Researcher: The target is a bacterial DNA N-6-adenine-methyltransferase (Dam): MASIAPPAHTRNAETTDSWITPPGIINDLGPFDLDPCACEPQPWACAKRQYTESDNGLLLPWDGFVWCNPPYGKLMTHWLNRMALHSNGIALVFARTETRSFFADVWPFASSLLFIKGRLTFYRPDGSKPKEGHNSGGPSVLIGYGDEAERRLANSSIAGQLIKTIRKTN

The starting design is a 68-residue minibinder: SLTEEDKEEIDSDVEYLAELFKVFMEKGDLEGQKKLIKYMAGYLDAIGGQSENLKKLLAASEAYHASQ

In silico complex, binder last:
């Protein structure tokens, strides 16, 4: 079952998985070594190296500190799995915390999560911003995988609430 | 219990996991193989053992890794 209750964020919000991360987030959390799911076209680099969808970056070698703003839908869970296995990077997704994807690939593996205050306004692939007053269709969370990600999220000036996971023991 | 949509997602996940394991095989990435095997075992446990395809993939992956 789809976990985003309101399509009400709009039809445009449901296409944000192909939109560009605000550069302020990248500047705050960077530098990143690899962006394995970069948009094509992309108005600025989020990392030193990029793989695009035509490269099939999900199935290429990853090294270094990874940034991932994955496409939404069924493929998102594979990107989050790859992030969890790599265990050295930050992913940006909608905070659909009750979904199978979160329980499979976020809650068991994340070192920390930064729940962003307010709603992000993502840029279009050509580098333009959407009209003022229109934001993403849902709340965003930065998922840290590994110790370096935890440190970067803890030192971030991005307004939000940082949490660390505590696994239920029974 | 698993819905039909859950079963479709699991099958898609298993296909992806199989492809990723092949990448680790081709690269000789023993640590990647080990991590992925552990992930698949946890996944299978989380779904109550309810995927024959994942069971087969896990067993084959374990056998391959052990032969390295």
């Amino acid at each position: 079952m789809a976990s985003i209750a309101p399509p009400a964020h709009t039809r445009n919000a449901e296409t944000t998985d192909s939109w560009i991360t605000p550069p302020g987030i990248i500047n705050d959390l960077g530098p990143f070594d690899l962006d394995p799911c970069a948009c094509e076209p992309q108005p600025w680099a989020c990392a030193k190296r990029q793989y695009t969808e035509s490269d099939n970056g999900l199935l290429l070698p990853w090294d270094g500190f990874v940034w991932c703003n994955p496409p939404y839908g069924k493929l998102m869970t594979h990107w989050l799995n790859r992030m969890a296995l790599h265990s050295n990077g930050i992913a940006l997704v909608f905070a659909r915390t009750e979904t199978r994807s979160f329980f499979a690939d976020v809650w068991p593996f994340a070192s920390s999560l930064l729940f962003i205050k307010g709603r992000l306004t993502f840029y279009r692939p050509d580098g333009s911003k959407p009209k003022e007053g229109h934001n993403s269709g849902g709340p965003s969370v930065l998922i840290g995988y590994g110790d370096e990600a935890e440190r970067r999220l803890a030192n971030s000036s991005i307004a939000g609430q940082l949490i660390k996971t505590i696994r239920k023991t029974n | 219990s698993l819905t039909e949509e859950d079963k479709e997602e699991i099958d898609s996940d298993v296909e992806y996991l199989a492809e990723l394991f092949k990448v680790f095989m081709e690269k000789g990435d023993l640590e990647g193989q080990k991590k992925l095997i552990k992930y698949m075992a946890g996944y299978l446990d989380a779904i109550g053992g309810q995927s024959e395809n994942l069971k087969k993939l896990l067993a084959a992956s374990e056998a391959y890794h052990a032969s390295q």

What is the site like?

Modeller: All structures and binding effects here are predictions, not laboratory measurements. Binder helix 1 sets Y16, E19, L20 and V23 against target L59, with Y16 also reaching target L58, H78, N81 and R82. Binder E9 and D13 form salt bridges with target R100. On helix 2, binder K35, L36 and Y39 meet target L85, and Y39 hydrogen-bonds to target N81 and D105.

Researcher: That design is our first incumbent. What does K35Y do to predicted binding?

Modeller: Decline, and a large one. Tyrosine rests against target L85 but loses lysine's hydrogen bond to that residue's backbone. A flexible donor probably suits this spot better.

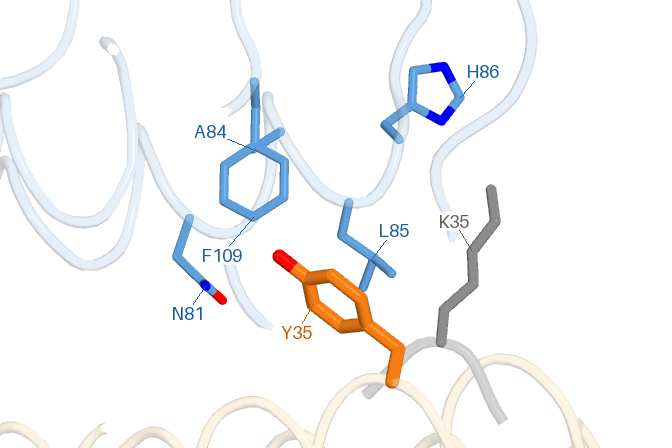
K35Y beside target L85 and H86, with the old side chain gray, the new one orange and target residues blue. The close-ups each come from a single predicted structure, whose polar contacts are dashed; the text counts only contacts that most of the models share.

Researcher: How would you categorise E5D+Y16H+L20F?

Modeller: Strongly affinity-reducing, as predicted. The mutant has no reliable pose. Binder E5 had no stable contact, whereas Y16 and L20 lay against target L59 and its neighbours, so those two are likelier culprits.

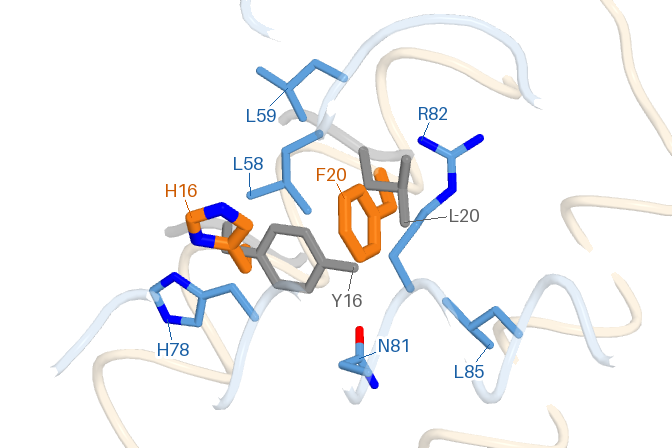
Y16H and L20F among target L59, H78, N81 and R82.

Researcher: Does D13N help or hurt?

Modeller: It hurts predicted binding. Asparagine keeps the hydrogen bond to target H78 but, being neutral, loses the salt bridge with target R100, which plausibly explains the drop.

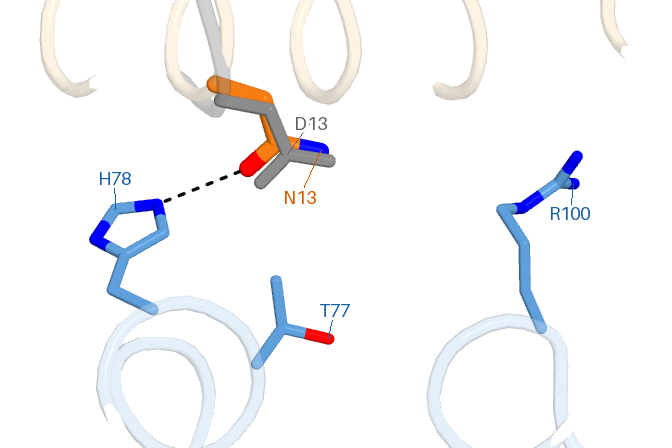
D13N near target H78 and R100.

Researcher: I only have budget for mutants that improve binding. Does Y16R qualify?

Modeller: It doesn't; predicted binding plummets, and the pose becomes uncertain. Tyrosine combined ring packing with hydrogen bonds to target N81 and the H78 and R82 backbones. Arginine presumably cannot fill that space in the same way.

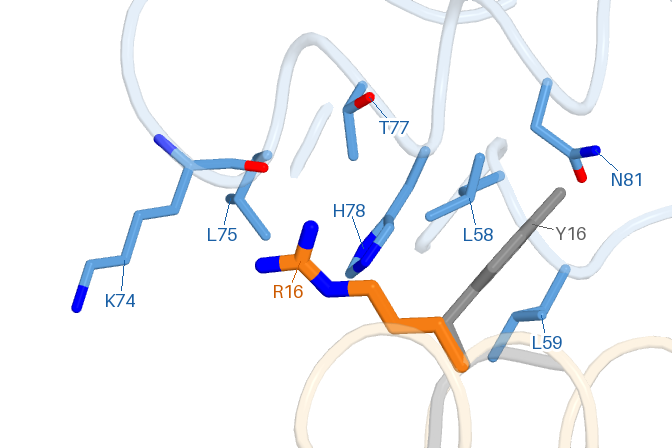
Y16R laid onto the earlier pose, near target L58, L59, H78 and N81.

Researcher: Does E5R disrupt association?

Modeller: No, predicted association is promoted, and this mutant becomes the incumbent. Neither side chain at this helix 1 position touches the target consistently, so contacts don't explain the gain.

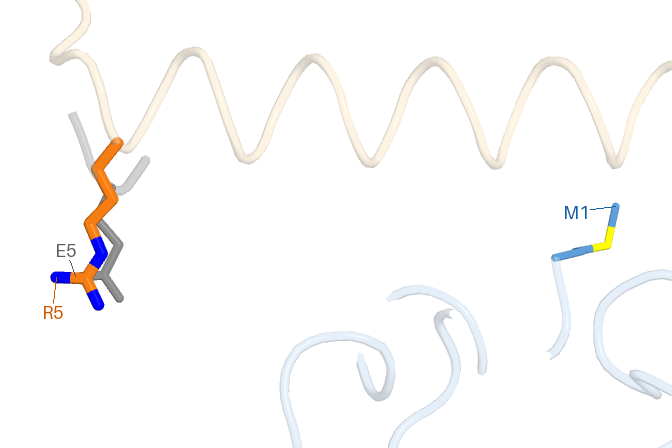
E5R with target M1.

Researcher: A verdict on L20Y?

Modeller: Decline, predicted to be steep. Leucine lies against target R82 in the incumbent. Tyrosine adds target L58, L59 and L85, but binder Y16 stops packing against target N81. The larger ring may crowd its neighbour.

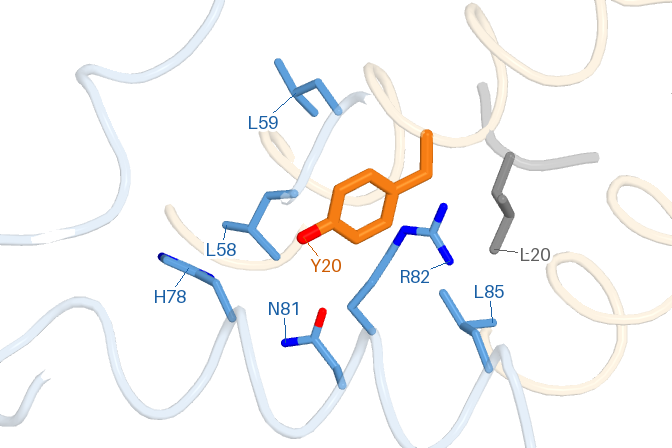
L20Y among target L58, L59, R82 and L85.

Researcher: Which category is L20I in?

Modeller: Affinity-neutral in the prediction, so the incumbent stays. Isoleucine keeps target R82 and adds L59, while binder Y16 loses L59, and binder V23 and F24 pick up target P61 and L85. A similarly sized aliphatic residue seems acceptable.

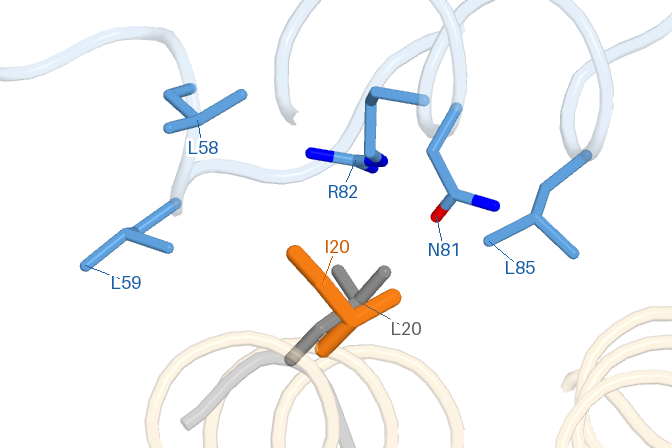
L20I near target L59 and R82.

Researcher: Does L20D+K35I+Y43D help or hurt?

Modeller: It hurts badly in the model, leaving no dependable pose. It puts charge at a hydrophobic position and removes the groups that hydrogen-bonded to the target's L85 backbone and R100. Their separate costs are unknown.

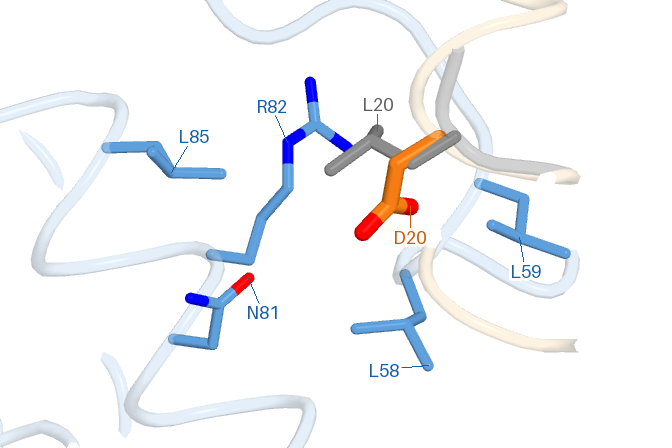
L20D laid onto the earlier pose, near target L59, R82 and L85.

Researcher: Does L36Y earn a place in the budget?

Modeller: It doesn't; predicted binding goes down. Both side chains only graze target L85, and binder K35 even gains a hydrogen bond to target S87. The contacts leave this loss unexplained.

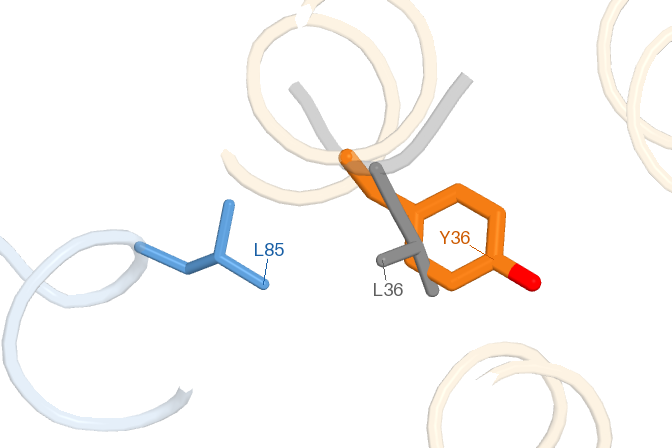
L36Y beside target L85.

Researcher: Is association disrupted by L20S+K27I+K35F?

Modeller: Yes, severely, in the prediction, with no trustworthy pose. Binder L20 lay against target R82, K27 against P61, and K35 bonded to the L85 backbone. Reduced packing and a missing donor could both contribute.

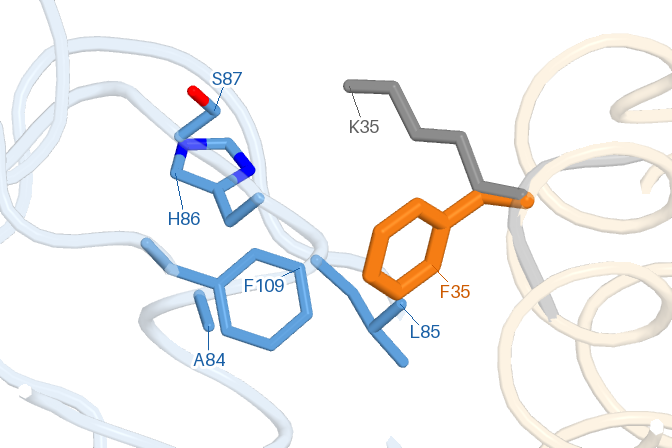
K35F laid onto the earlier pose, near target L85, H86 and S87.

Researcher: And L17F?

Modeller: Improvement, as computed, so it joins E5R in the incumbent. Phenylalanine, like leucine, just brushes target N81. Binder V23 gains target P61, while binder D13 loses its bridge to target R100, evidently dispensable here. The ring may subtly reseat helix 1.

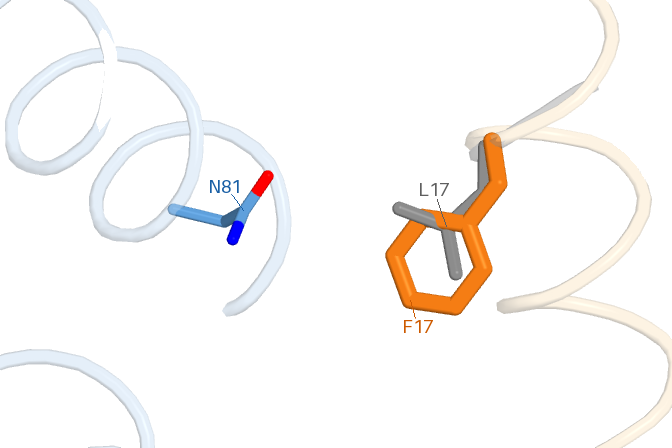
L17F beside target N81.

Researcher: Categorise D13Y+F24L+Y39F.

Modeller: Sharply affinity-reducing, by prediction. Binder Y13 adds target T77, N81 and D105 to its H78 contact, and position 24 shifts its faint contact from target R82 to L85. Binder F39 packs more widely but lacks the hydroxyl that bonded to target D105. Binder Y16 and V23 also lose target L59. No single mutation can be blamed.

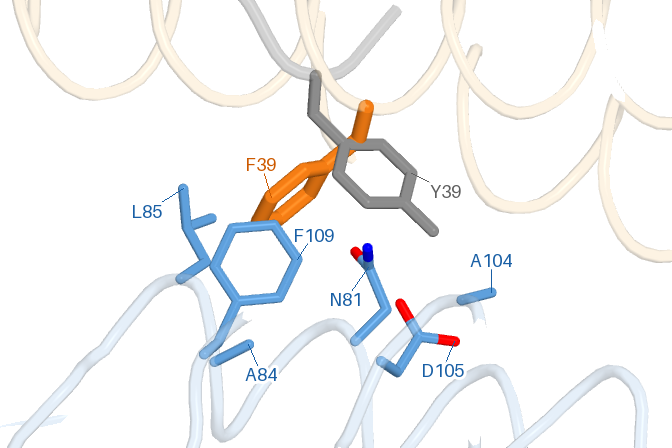
Y39F among target N81, L85, D105 and F109.

Researcher: Does H65Y help or hurt?

Modeller: Neither; predicted binding is about level, and the incumbent stays. This helix 3 position has no lasting target contact with either residue.

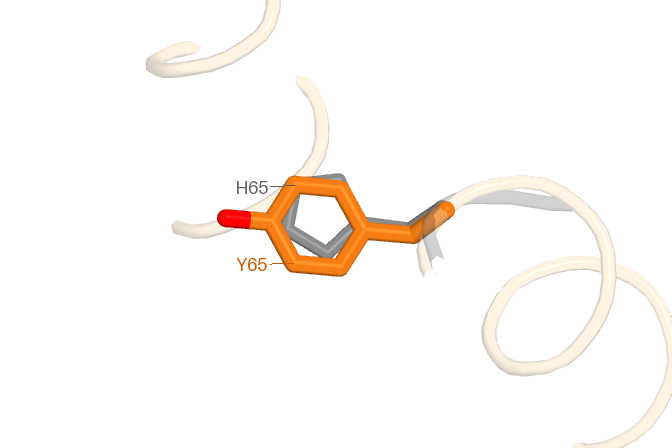
H65Y, with no target residue close enough to draw.

Researcher: Would Y16W qualify for funding?

Modeller: No; predicted binding falls. Tryptophan keeps much of the packing and the hydrogen bond to target N81, but loses those to the target's H78 and R82 backbones. Binder D13 regains its salt bridge, without rescuing the mutant. Tyrosine's shape and hydroxyl appear to fit better.

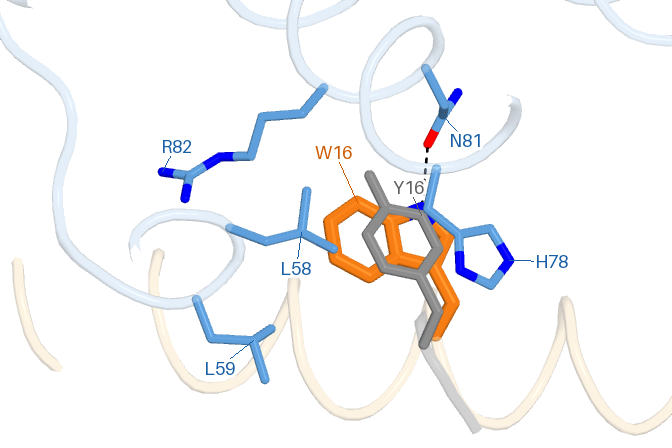
Y16W among target L58, L59, H78, N81 and R82.

Researcher: Does K27L disrupt association?

Modeller: No, predicted association is essentially unaffected, and K27 stays. Both residues lie against target P61, though binder V23 loses that contact. Lysine's hydrocarbon stem may be all this spot uses.

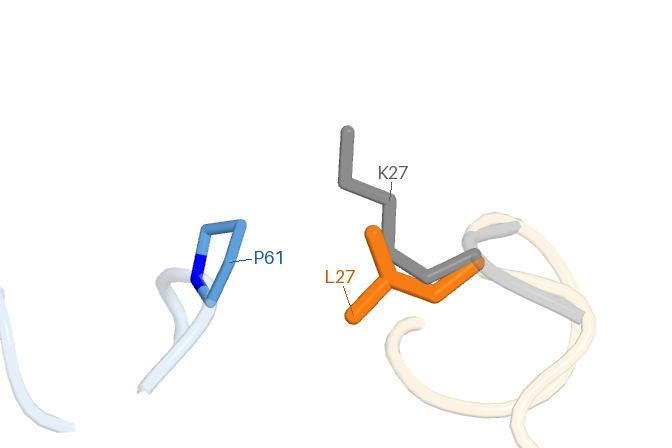
K27L beside target P61.

Researcher: A verdict on E31K+G32Q+G42R?

Modeller: Improvement, in the model, and all three enter the incumbent. None of these helix 2 positions had a steady contact. Now binder R42 hydrogen-bonds to the target's P108 backbone and lies against F109, despite the like charge of target R167 nearby. Binder D6, E9 and I10 close on target R100, while binder D13 and Y16 give up some hydrogen bonds. Replacing glycines may also stabilise the helix, but the credit cannot be divided.

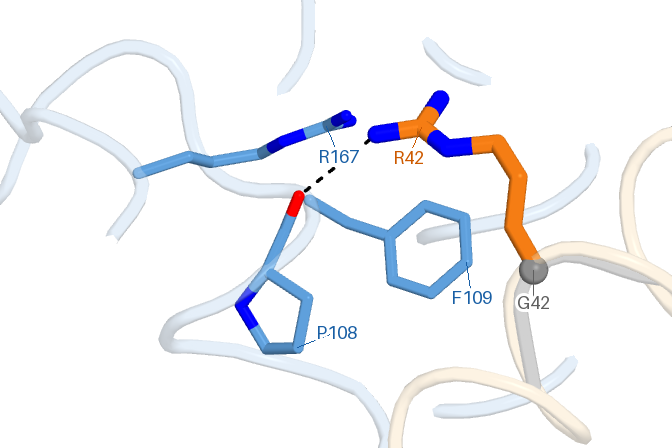
G42R near target P108, F109 and R167, with the old binder laid onto the new pose.

Researcher: Where does L20F fall on its own?

Modeller: Strongly affinity-reducing, as modelled. Phenylalanine touches target L59 and R82 just as leucine does, but the pose shifts: binder S12 loses its backbone bond to target H78, and binder D13 loses target N81. As with tyrosine, the ring seems too bulky.

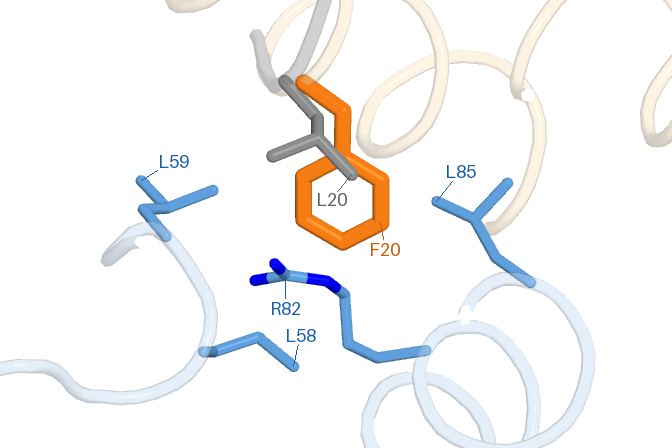
L20F near target L59, R82 and L85.

Researcher: Does R42K help or hurt?

Modeller: Neither, in the prediction, so R42 stays. Lysine keeps the target's P108 backbone bond and F109 contact, adds packing on P108, and avoids the close approach to target R167. Either long donor seems to serve.

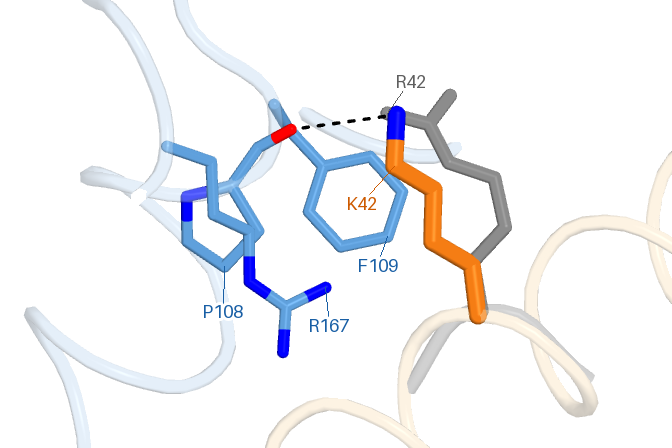
R42K near target P108, F109 and R167.

Researcher: Which design is best overall?

Modeller: The one carrying E5R+L17F+E31K+G32Q+G42R, predicted to bind far better than the start, with a confidently modelled interface: SLTERDKEEIDSDVEYFAELFKVFMEKGDLKQQKKLIKYMARYLDAIGGQSENLKKLLAASEAYHASQ

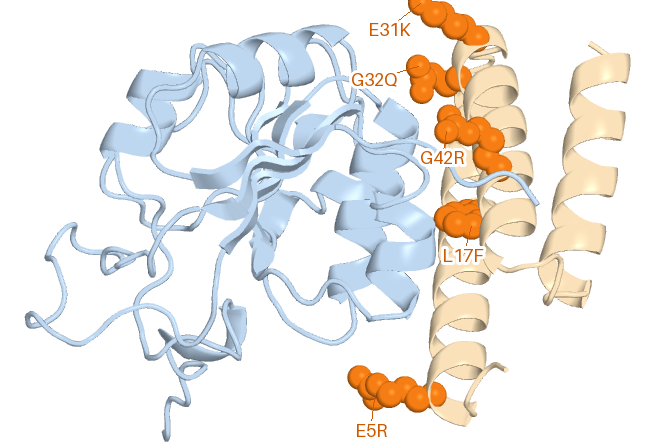
The final complex, with the target pale blue, the binder pale orange and changed side chains as orange spheres.

Researcher: What does this target want from a binder?

Modeller: The predictions favor tyrosine at binder position 16, against target L58, L59, H78 and N81, and leucine or isoleucine at 20, against target L59 and R82. They prefer aspartate to asparagine at 13, which joins binder E9 in pairing with target R100 in the final design, and phenylalanine to leucine at 17.

On helix 2, they favor lysine at 35 and leucine at 36, by target L85, and accept arginine or lysine at 42, by target P108 and F109. Binder Y39 and Y43 hydrogen-bond to target N81, D105 and R100, though neither was changed alone.

They disfavor aromatic rings at binder 20, tyrosine at 35 or 36, and arginine or tryptophan at 16. Touching more target residues does not by itself improve predicted binding.